The target is a bacterial HEPN domain-containing protein, with this sequence: MRDEIKNMLEKAERKLKSAKKLFEIGEYEDAVSRAYYAVFHAISAVLLSKGLTFSKHAQVIGAFNKEFIKTGVFPKDFTKILTRLYEDRQTGDYSYTEFPDEETTAQDIEDAQRVLSACKKYLLKLK

The starting design is a 64-residue minibinder: QPIPMTPEEARAFIREGRRAIRRNVDAFGGFLEMADRMEDRALARRVRLALFRILAGEDNEDDD

The site on the target is mostly helical. One stretch carries A58, Q59, I61, G62, N65 and K66, with K56 and K70 in nearby loops, and another carries T79, K80, T83, Y86, E87, Q90 and Y94. The binder meets this surface with its second and third helices and the loop that follows them.

Every structure and binding effect here, however believable, is computed rather than measured. Each round changes the reference, meaning the best design so far, and is judged against it.

Round 1. What happens when G29S gives a glycine in the binder's second helix a small side chain?

Result: The predicted effect is positive, and this design becomes the reference. G29 only grazes the target's A58 and Q59, whereas serine packs against both. It probably fills a little empty space, and replacing a flexible glycine may also steady the helix.

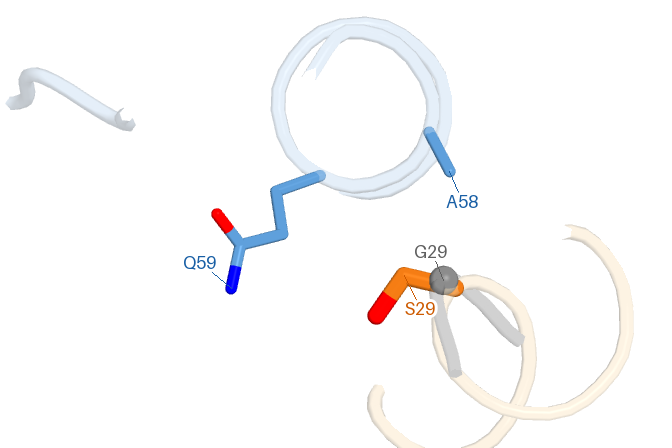
G29S beside the target's A58 and Q59, with the old side chain in gray, the new one in orange and target residues in blue. Only one of the repeated predictions is pictured each time, with dashes for its possible hydrogen bonds; some don't hold up in repeat predictions, and the text doesn't count them.

Round 2. Can leucine stand in for phenylalanine in the binder's third helix, as F52L?

Result: The predicted effect is strongly negative, so the reference stays. F52 rests against the target's I61, T83 and Y86, and with leucine the binder can no longer be placed with confidence. Both residues are hydrophobic, which suggests that this patch also needs the size and flat shape of the ring.

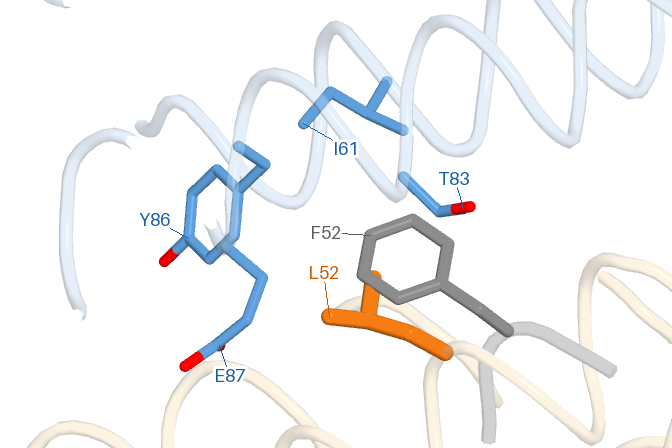
F52L with the target's I61, T83, Y86 and E87.

Round 3. How does the binder respond to R48G, which removes a long side chain from its third helix?

Result: The change has a large negative predicted effect and is dropped. R48 lies against the target's Y86, E87 and Q90 and forms a salt bridge, a pairing of opposite charges, with E87. Glycine hardly reaches E87. The binder's R45 picks up packing on E87, a hydrogen bond to its backbone and a salt bridge to the target's D88, but these apparently cannot make up the loss.

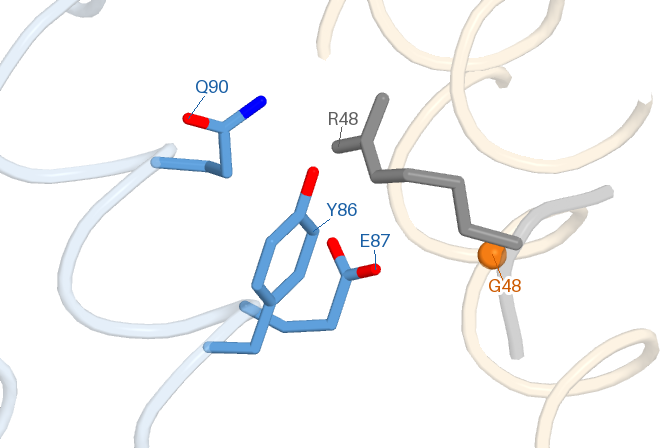
R48G with the target's Y86, E87 and Q90.

Round 4. What comes of D26E/E58Y, which alters the binder's second helix and the loop after its third?

Result: Together they have a strongly negative predicted effect, and neither is kept. E26 preserves the salt bridge that D26 makes with the target's K66. Y58 packs against the target's K80 but gives up the charge pairing that E58 has with it. That loss is a plausible cause, although the longer side chain at 26 could also contribute.

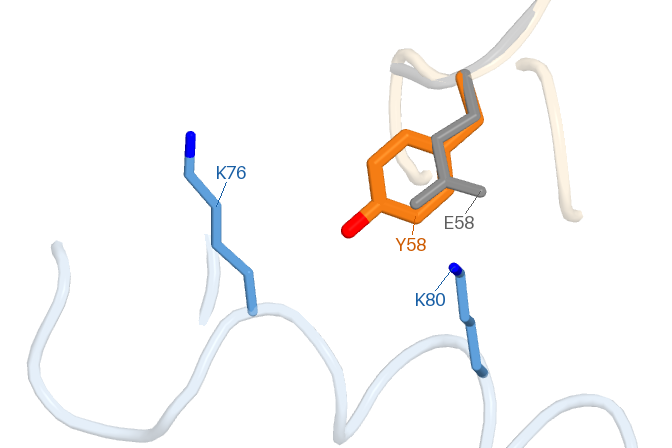
E58Y with the target's K76 and K80.

Round 5. How does an aromatic ring fare in the binder's third helix, with R45Y?

Result: The predicted effect is negative by a wide margin, leaving the reference as it is. R45 just brushes the target's E87 and T91, while tyrosine packs against E87, S95 and Y96. Meanwhile the binder's R48 loses its packing on Y86, and its L49 loses that on E87. The added contacts seem to come at the expense of more useful ones, and a positive charge near E87 is gone too.

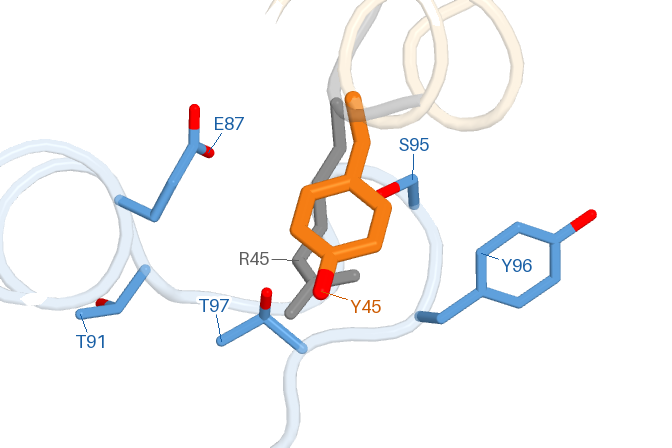
R45Y with the target's E87, T91, S95, Y96 and T97.

Round 6. What does A56D do by placing an acid late in the binder's third helix?

Result: Its predicted effect is sharply negative, and alanine stays. A56 sits against the target's T79, but the aspartate variant yields no reliable binding arrangement. A likely reading is that a snug spot suited to a methyl group cannot take a larger, charged group that prefers to be surrounded by water.

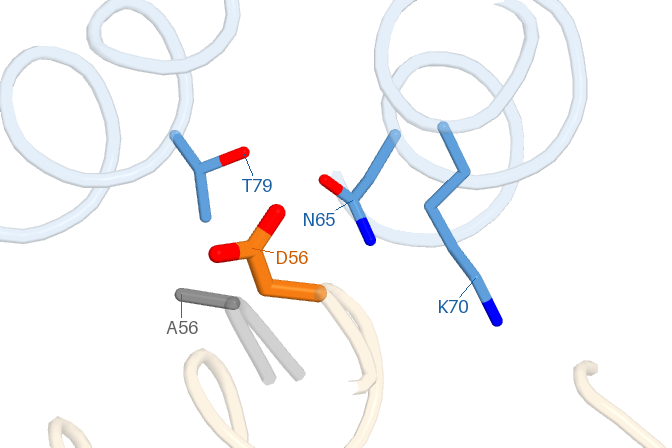
A56D with the target's N65, K70 and T79.

Round 7. What follows when S29Y/L49H puts a ring on each of the binder's contacting helices?

Result: The pair is set aside, with a strongly negative predicted effect. In the reference, S29 packs on the target's A58 and Q59, and L49 on its E87. The variant's position on the target is too uncertain for new contacts to be read. Tyrosine may crowd the space at 29, or histidine may pack less well than leucine, and this round cannot separate the two.

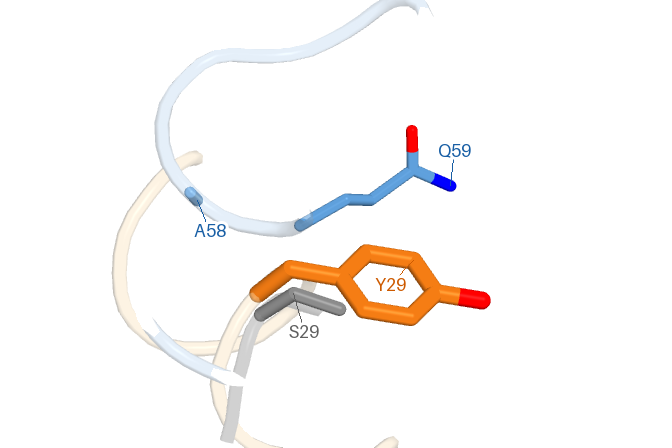
S29Y with the target's A58 and Q59.

Round 8. Does the branching of a side chain matter, as in L55I in the binder's third helix?

Result: Here the predicted effect is positive, so I55 joins S29 in a new reference. Leucine packs against the target's N65. Isoleucine keeps that packing, and the binder's backbone at 55 now also forms a hydrogen bond to N65. Since an isoleucine side chain cannot make such a bond itself, its shape may simply seat this end of the helix a little better.

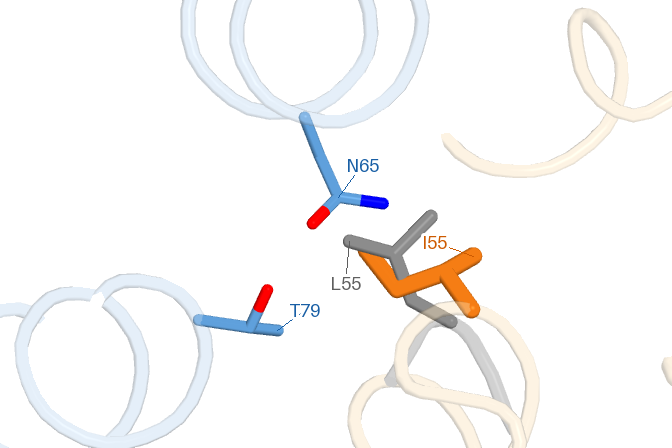
L55I with the target's N65 and T79.

Round 9. What about E58S, which puts a short, neutral residue in the loop after the binder's third helix?

Result: A negative predicted effect leaves E58 in place. Glutamate forms a salt bridge with the target's K80, whereas serine makes no lasting contact with the target. Serine here and tyrosine in round 4 both lack the negative charge, which supports the idea that the pairing with K80 is useful even from a loop.

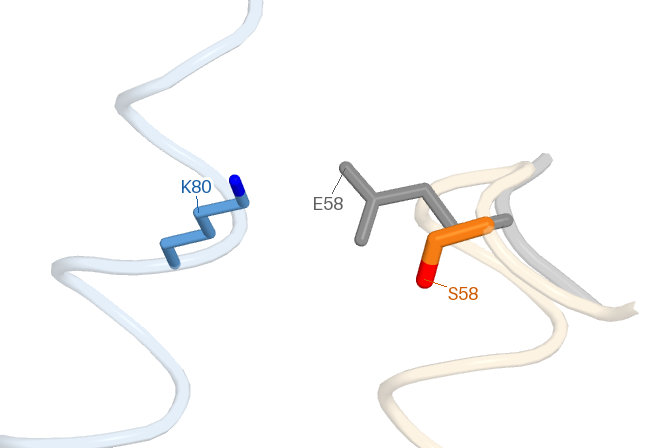
E58S with the target's K80.

Round 10. How does the design take E33K, a charge reversal in the binder's second helix?

Result: The predicted effect is large and negative, and the change is discarded. E33 packs against the target's K56 and A58. Lysine still touches K56, but loses A58 and brings two positive charges close together. Repulsion is the natural explanation, even though the original glutamate shows no salt bridge there.

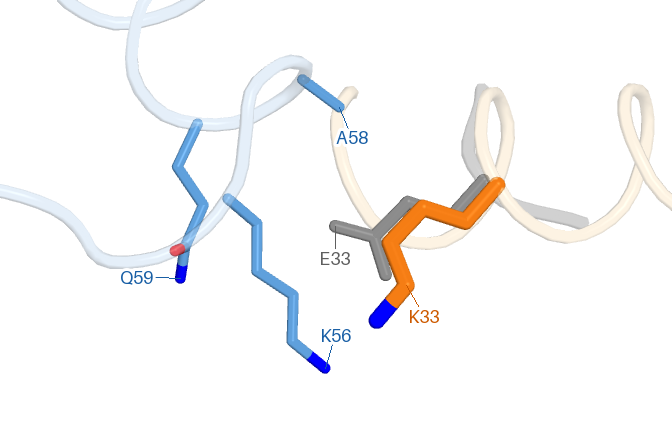
E33K with the target's K56, A58 and Q59.

Round 11. What happens when D26Q/D36Y replaces two aspartates in the binder's second helix?

Result: The reference holds, as the predicted effect is strongly negative. D26 makes a salt bridge to the target's K66, while D36 hydrogen-bonds to Y86 and Q90 and also packs on Y86. With both replaced, no dependable model of the complex emerges. Glutamine has no charge to offer K66, and tyrosine is probably too long to reproduce the bonds of D36, so either change could be responsible.

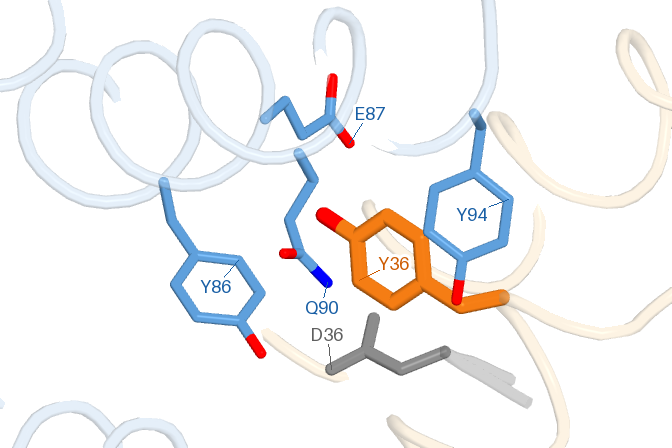
D36Y with the target's Y86, E87, Q90 and Y94.

Round 12. How does a medium-sized hydrophobic residue do in the binder's third helix, with R45L?

Result: This change has a heavily negative predicted effect and is not kept. Leucine packs on the target's E87, which R45 only skims, but the binder's R48 loses its packing on Y86 and Q90. As with tyrosine, closer contact at 45 comes with poorer contact at 48. Arginine may help by complementing the acidic surface while leaving R48 undisturbed.

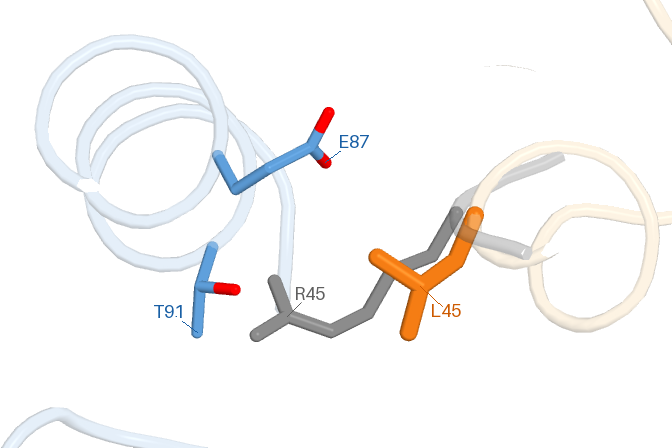
R45L with the target's E87 and T91.

Round 13. What does F52L do now that the reference carries I55, about one helical turn away?

Result: Once more the predicted effect is strongly negative, and F52 remains. The ring packs against the target's I61, T83 and Y86, and the leucine version again has no convincing placement. The improvement at 55 does not appear to make the ring dispensable.

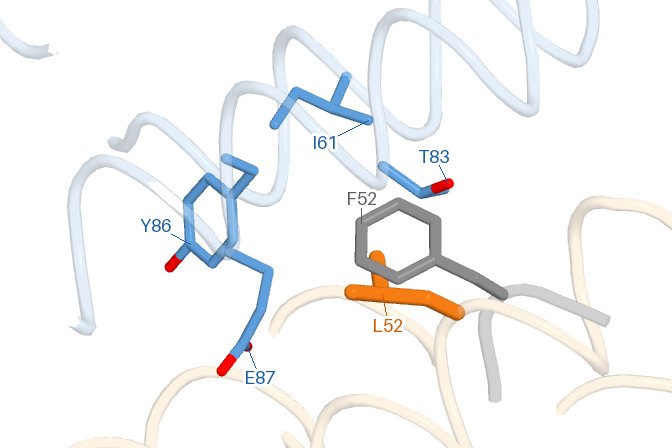
F52L with the target's I61, T83, Y86 and E87.

Round 14. What is the effect of S29I/F52K, a branched residue in the binder's second helix and a charged one in its third?

Result: The predicted effect is markedly negative, and both changes are dropped. S29 meets the target's A58 and Q59, and F52 meets I61, T83 and Y86, but how the variant would sit is unresolved. Lysine removes the ring and brings a charge to a largely nonpolar patch. That could be enough by itself, so little can be concluded about isoleucine at 29.

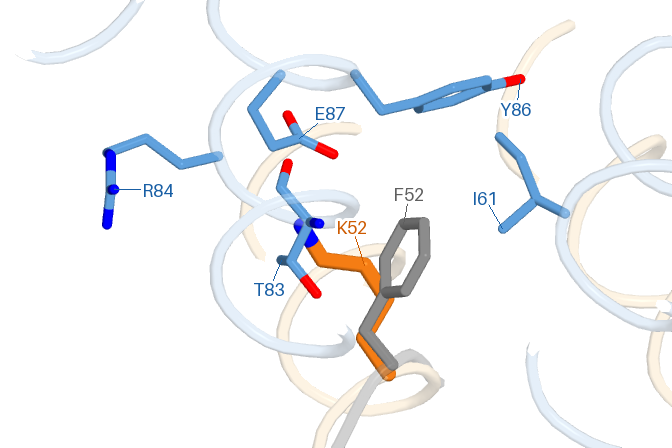
F52K, with the variant laid onto the earlier design's pose, beside the target's I61, T83, R84, Y86 and E87.

Round 15. How do two changes in the binder's second helix, V25Q/S29A, play out?

Result: Their joint predicted effect is positive, and the reference now carries Q25, A29 and I55. Q25 packs on the target's K66 as valine does, and A29 on A58 and Q59 as serine does, so the contacts do not explain the gain. Both new residues generally favor helices more than those they replace, which may help, but neither can be credited alone.

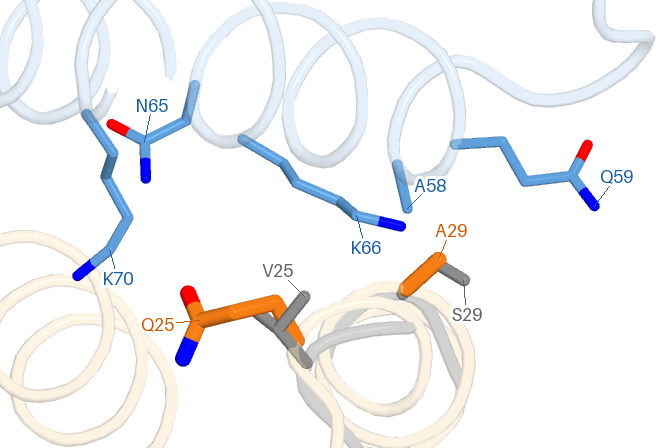
V25Q/S29A with the target's A58, Q59, N65, K66 and K70.

Round 16. What if Q25V/I55L restores two of the binder's starting residues while keeping A29?

Result: The predicted effect is negative, so Q25 and I55 stay. Either residue at 25 packs on the target's K66. In this reference I55 packs on both N65 and T79, and leucine loses T79. The backbone hydrogen bond to N65 survives, so it is not unique to isoleucine. Poorer packing at 55 would fit round 8, though valine may share in the decline.

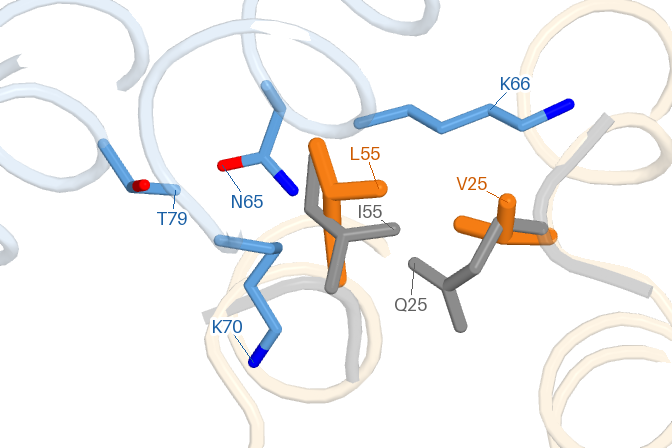
Q25V/I55L with the target's N65, K66, K70 and T79.

Round 17. What do R45D/L49M, a turn apart in the binder's third helix, do together?

Result: A large negative predicted effect keeps them out of the reference. Methionine retains the contact of L49 with the target's E87 and also reaches T83. Aspartate, however, puts a negative charge close to E87, where R45 offers a positive one. Repulsion is a likely cause, and every replacement tried at 45 removes that positive charge, but methionine's own effect remains unknown.

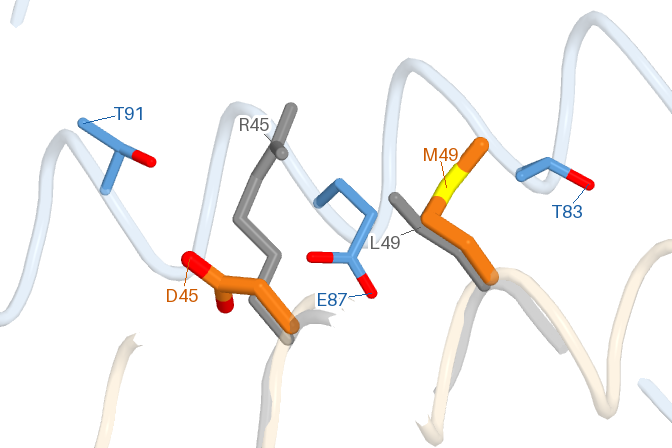
R45D/L49M with the target's T83, E87 and T91.

Round 18. Can the helix-favoring alanine serve in the binder's third helix, as R48A?

Result: The predicted effect is strongly negative, and arginine is retained. Alanine makes only a glancing contact with the target's E87, giving up the salt bridge and the packing on Y86, E87 and Q90. Because alanine and glycine both do badly, the cause is probably the missing arginine side chain more than any loosening of the helix.

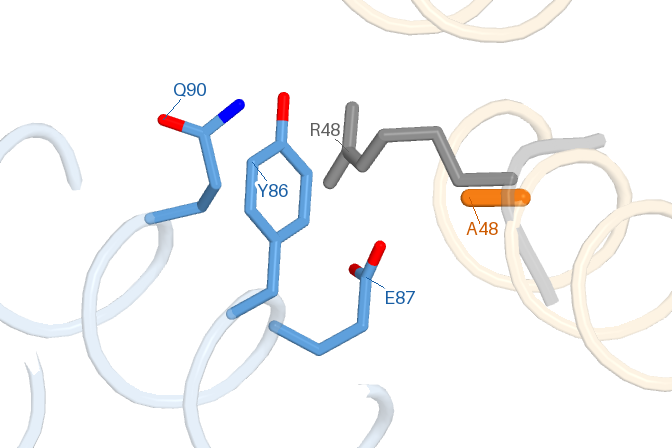
R48A with the target's Y86, E87 and Q90.

Round 19. What happens when Q25E adds a negative charge to the binder's second helix?

Result: The predicted effect is about neutral, and the reference keeps Q25. Glutamate still packs on the target's K66 and adds both packing and a salt bridge with K70. The new contacts bring no clear gain, perhaps because a charge pair exposed to water earns little more than it costs to form.

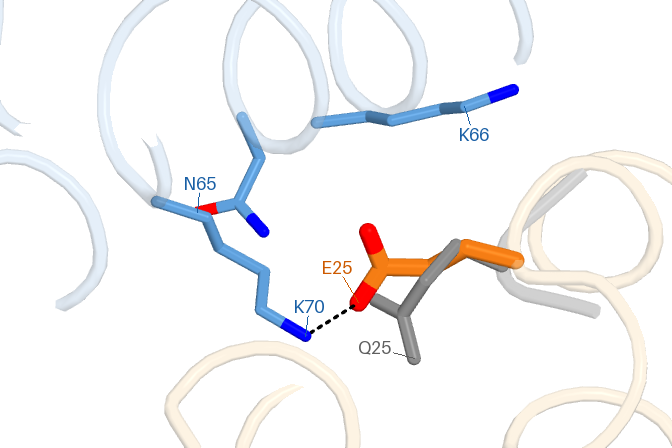
Q25E with the target's N65, K66 and K70.

The best design overall is the one from round 15, which differs from the start by V25Q/G29A/L55I. Its modelled interface is confident, and its predicted improvement over the start is large.

Its sequence is: QPIPMTPEEARAFIREGRRAIRRNQDAFAGFLEMADRMEDRALARRVRLALFRIIAGEDNEDDD

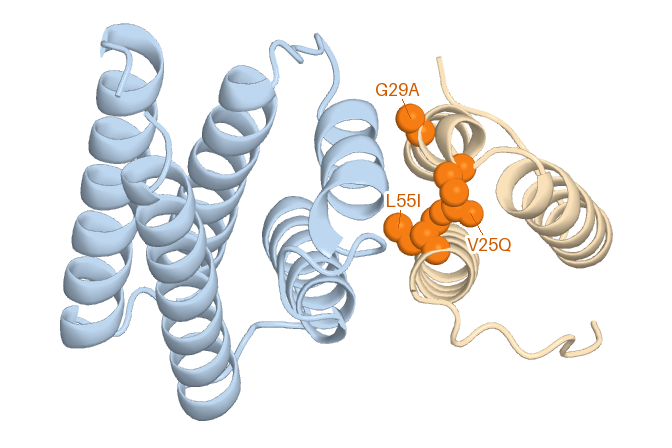
The whole final complex, with the target in pale blue, the binder in pale orange and the side chains that differ from the start as orange spheres.

Against this target, the predictions favor a binder anchored by two residues of its third helix: the ring of F52 against the target's I61, T83 and Y86, and the long, positive R48 across Y86, E87 and Q90. Around them, they favor isoleucine at 55 against N65 and T79, a small alanine at 56, and a small side chain, alanine or serine, at 29 against A58 and Q59. Position 25 takes glutamine or glutamate about equally well.

The favored charges complement the target's, with E58 facing K80, E33 near K56 and R45 near E87. The best design also keeps D26 paired with K66, D36 hydrogen-bonded to Y86 and Q90, and L49 on E87, though these are only changed in pairs. Its F28 on G62 and L32 on A58 and Y86 are untested.

The predictions argue against shrinking the anchors at 48 and 52, putting an acid at 56, or setting like charges side by side. Bulk at 29 is suspect, though never tested alone, and extra packing at 45 is disfavored when it costs the contacts of R48.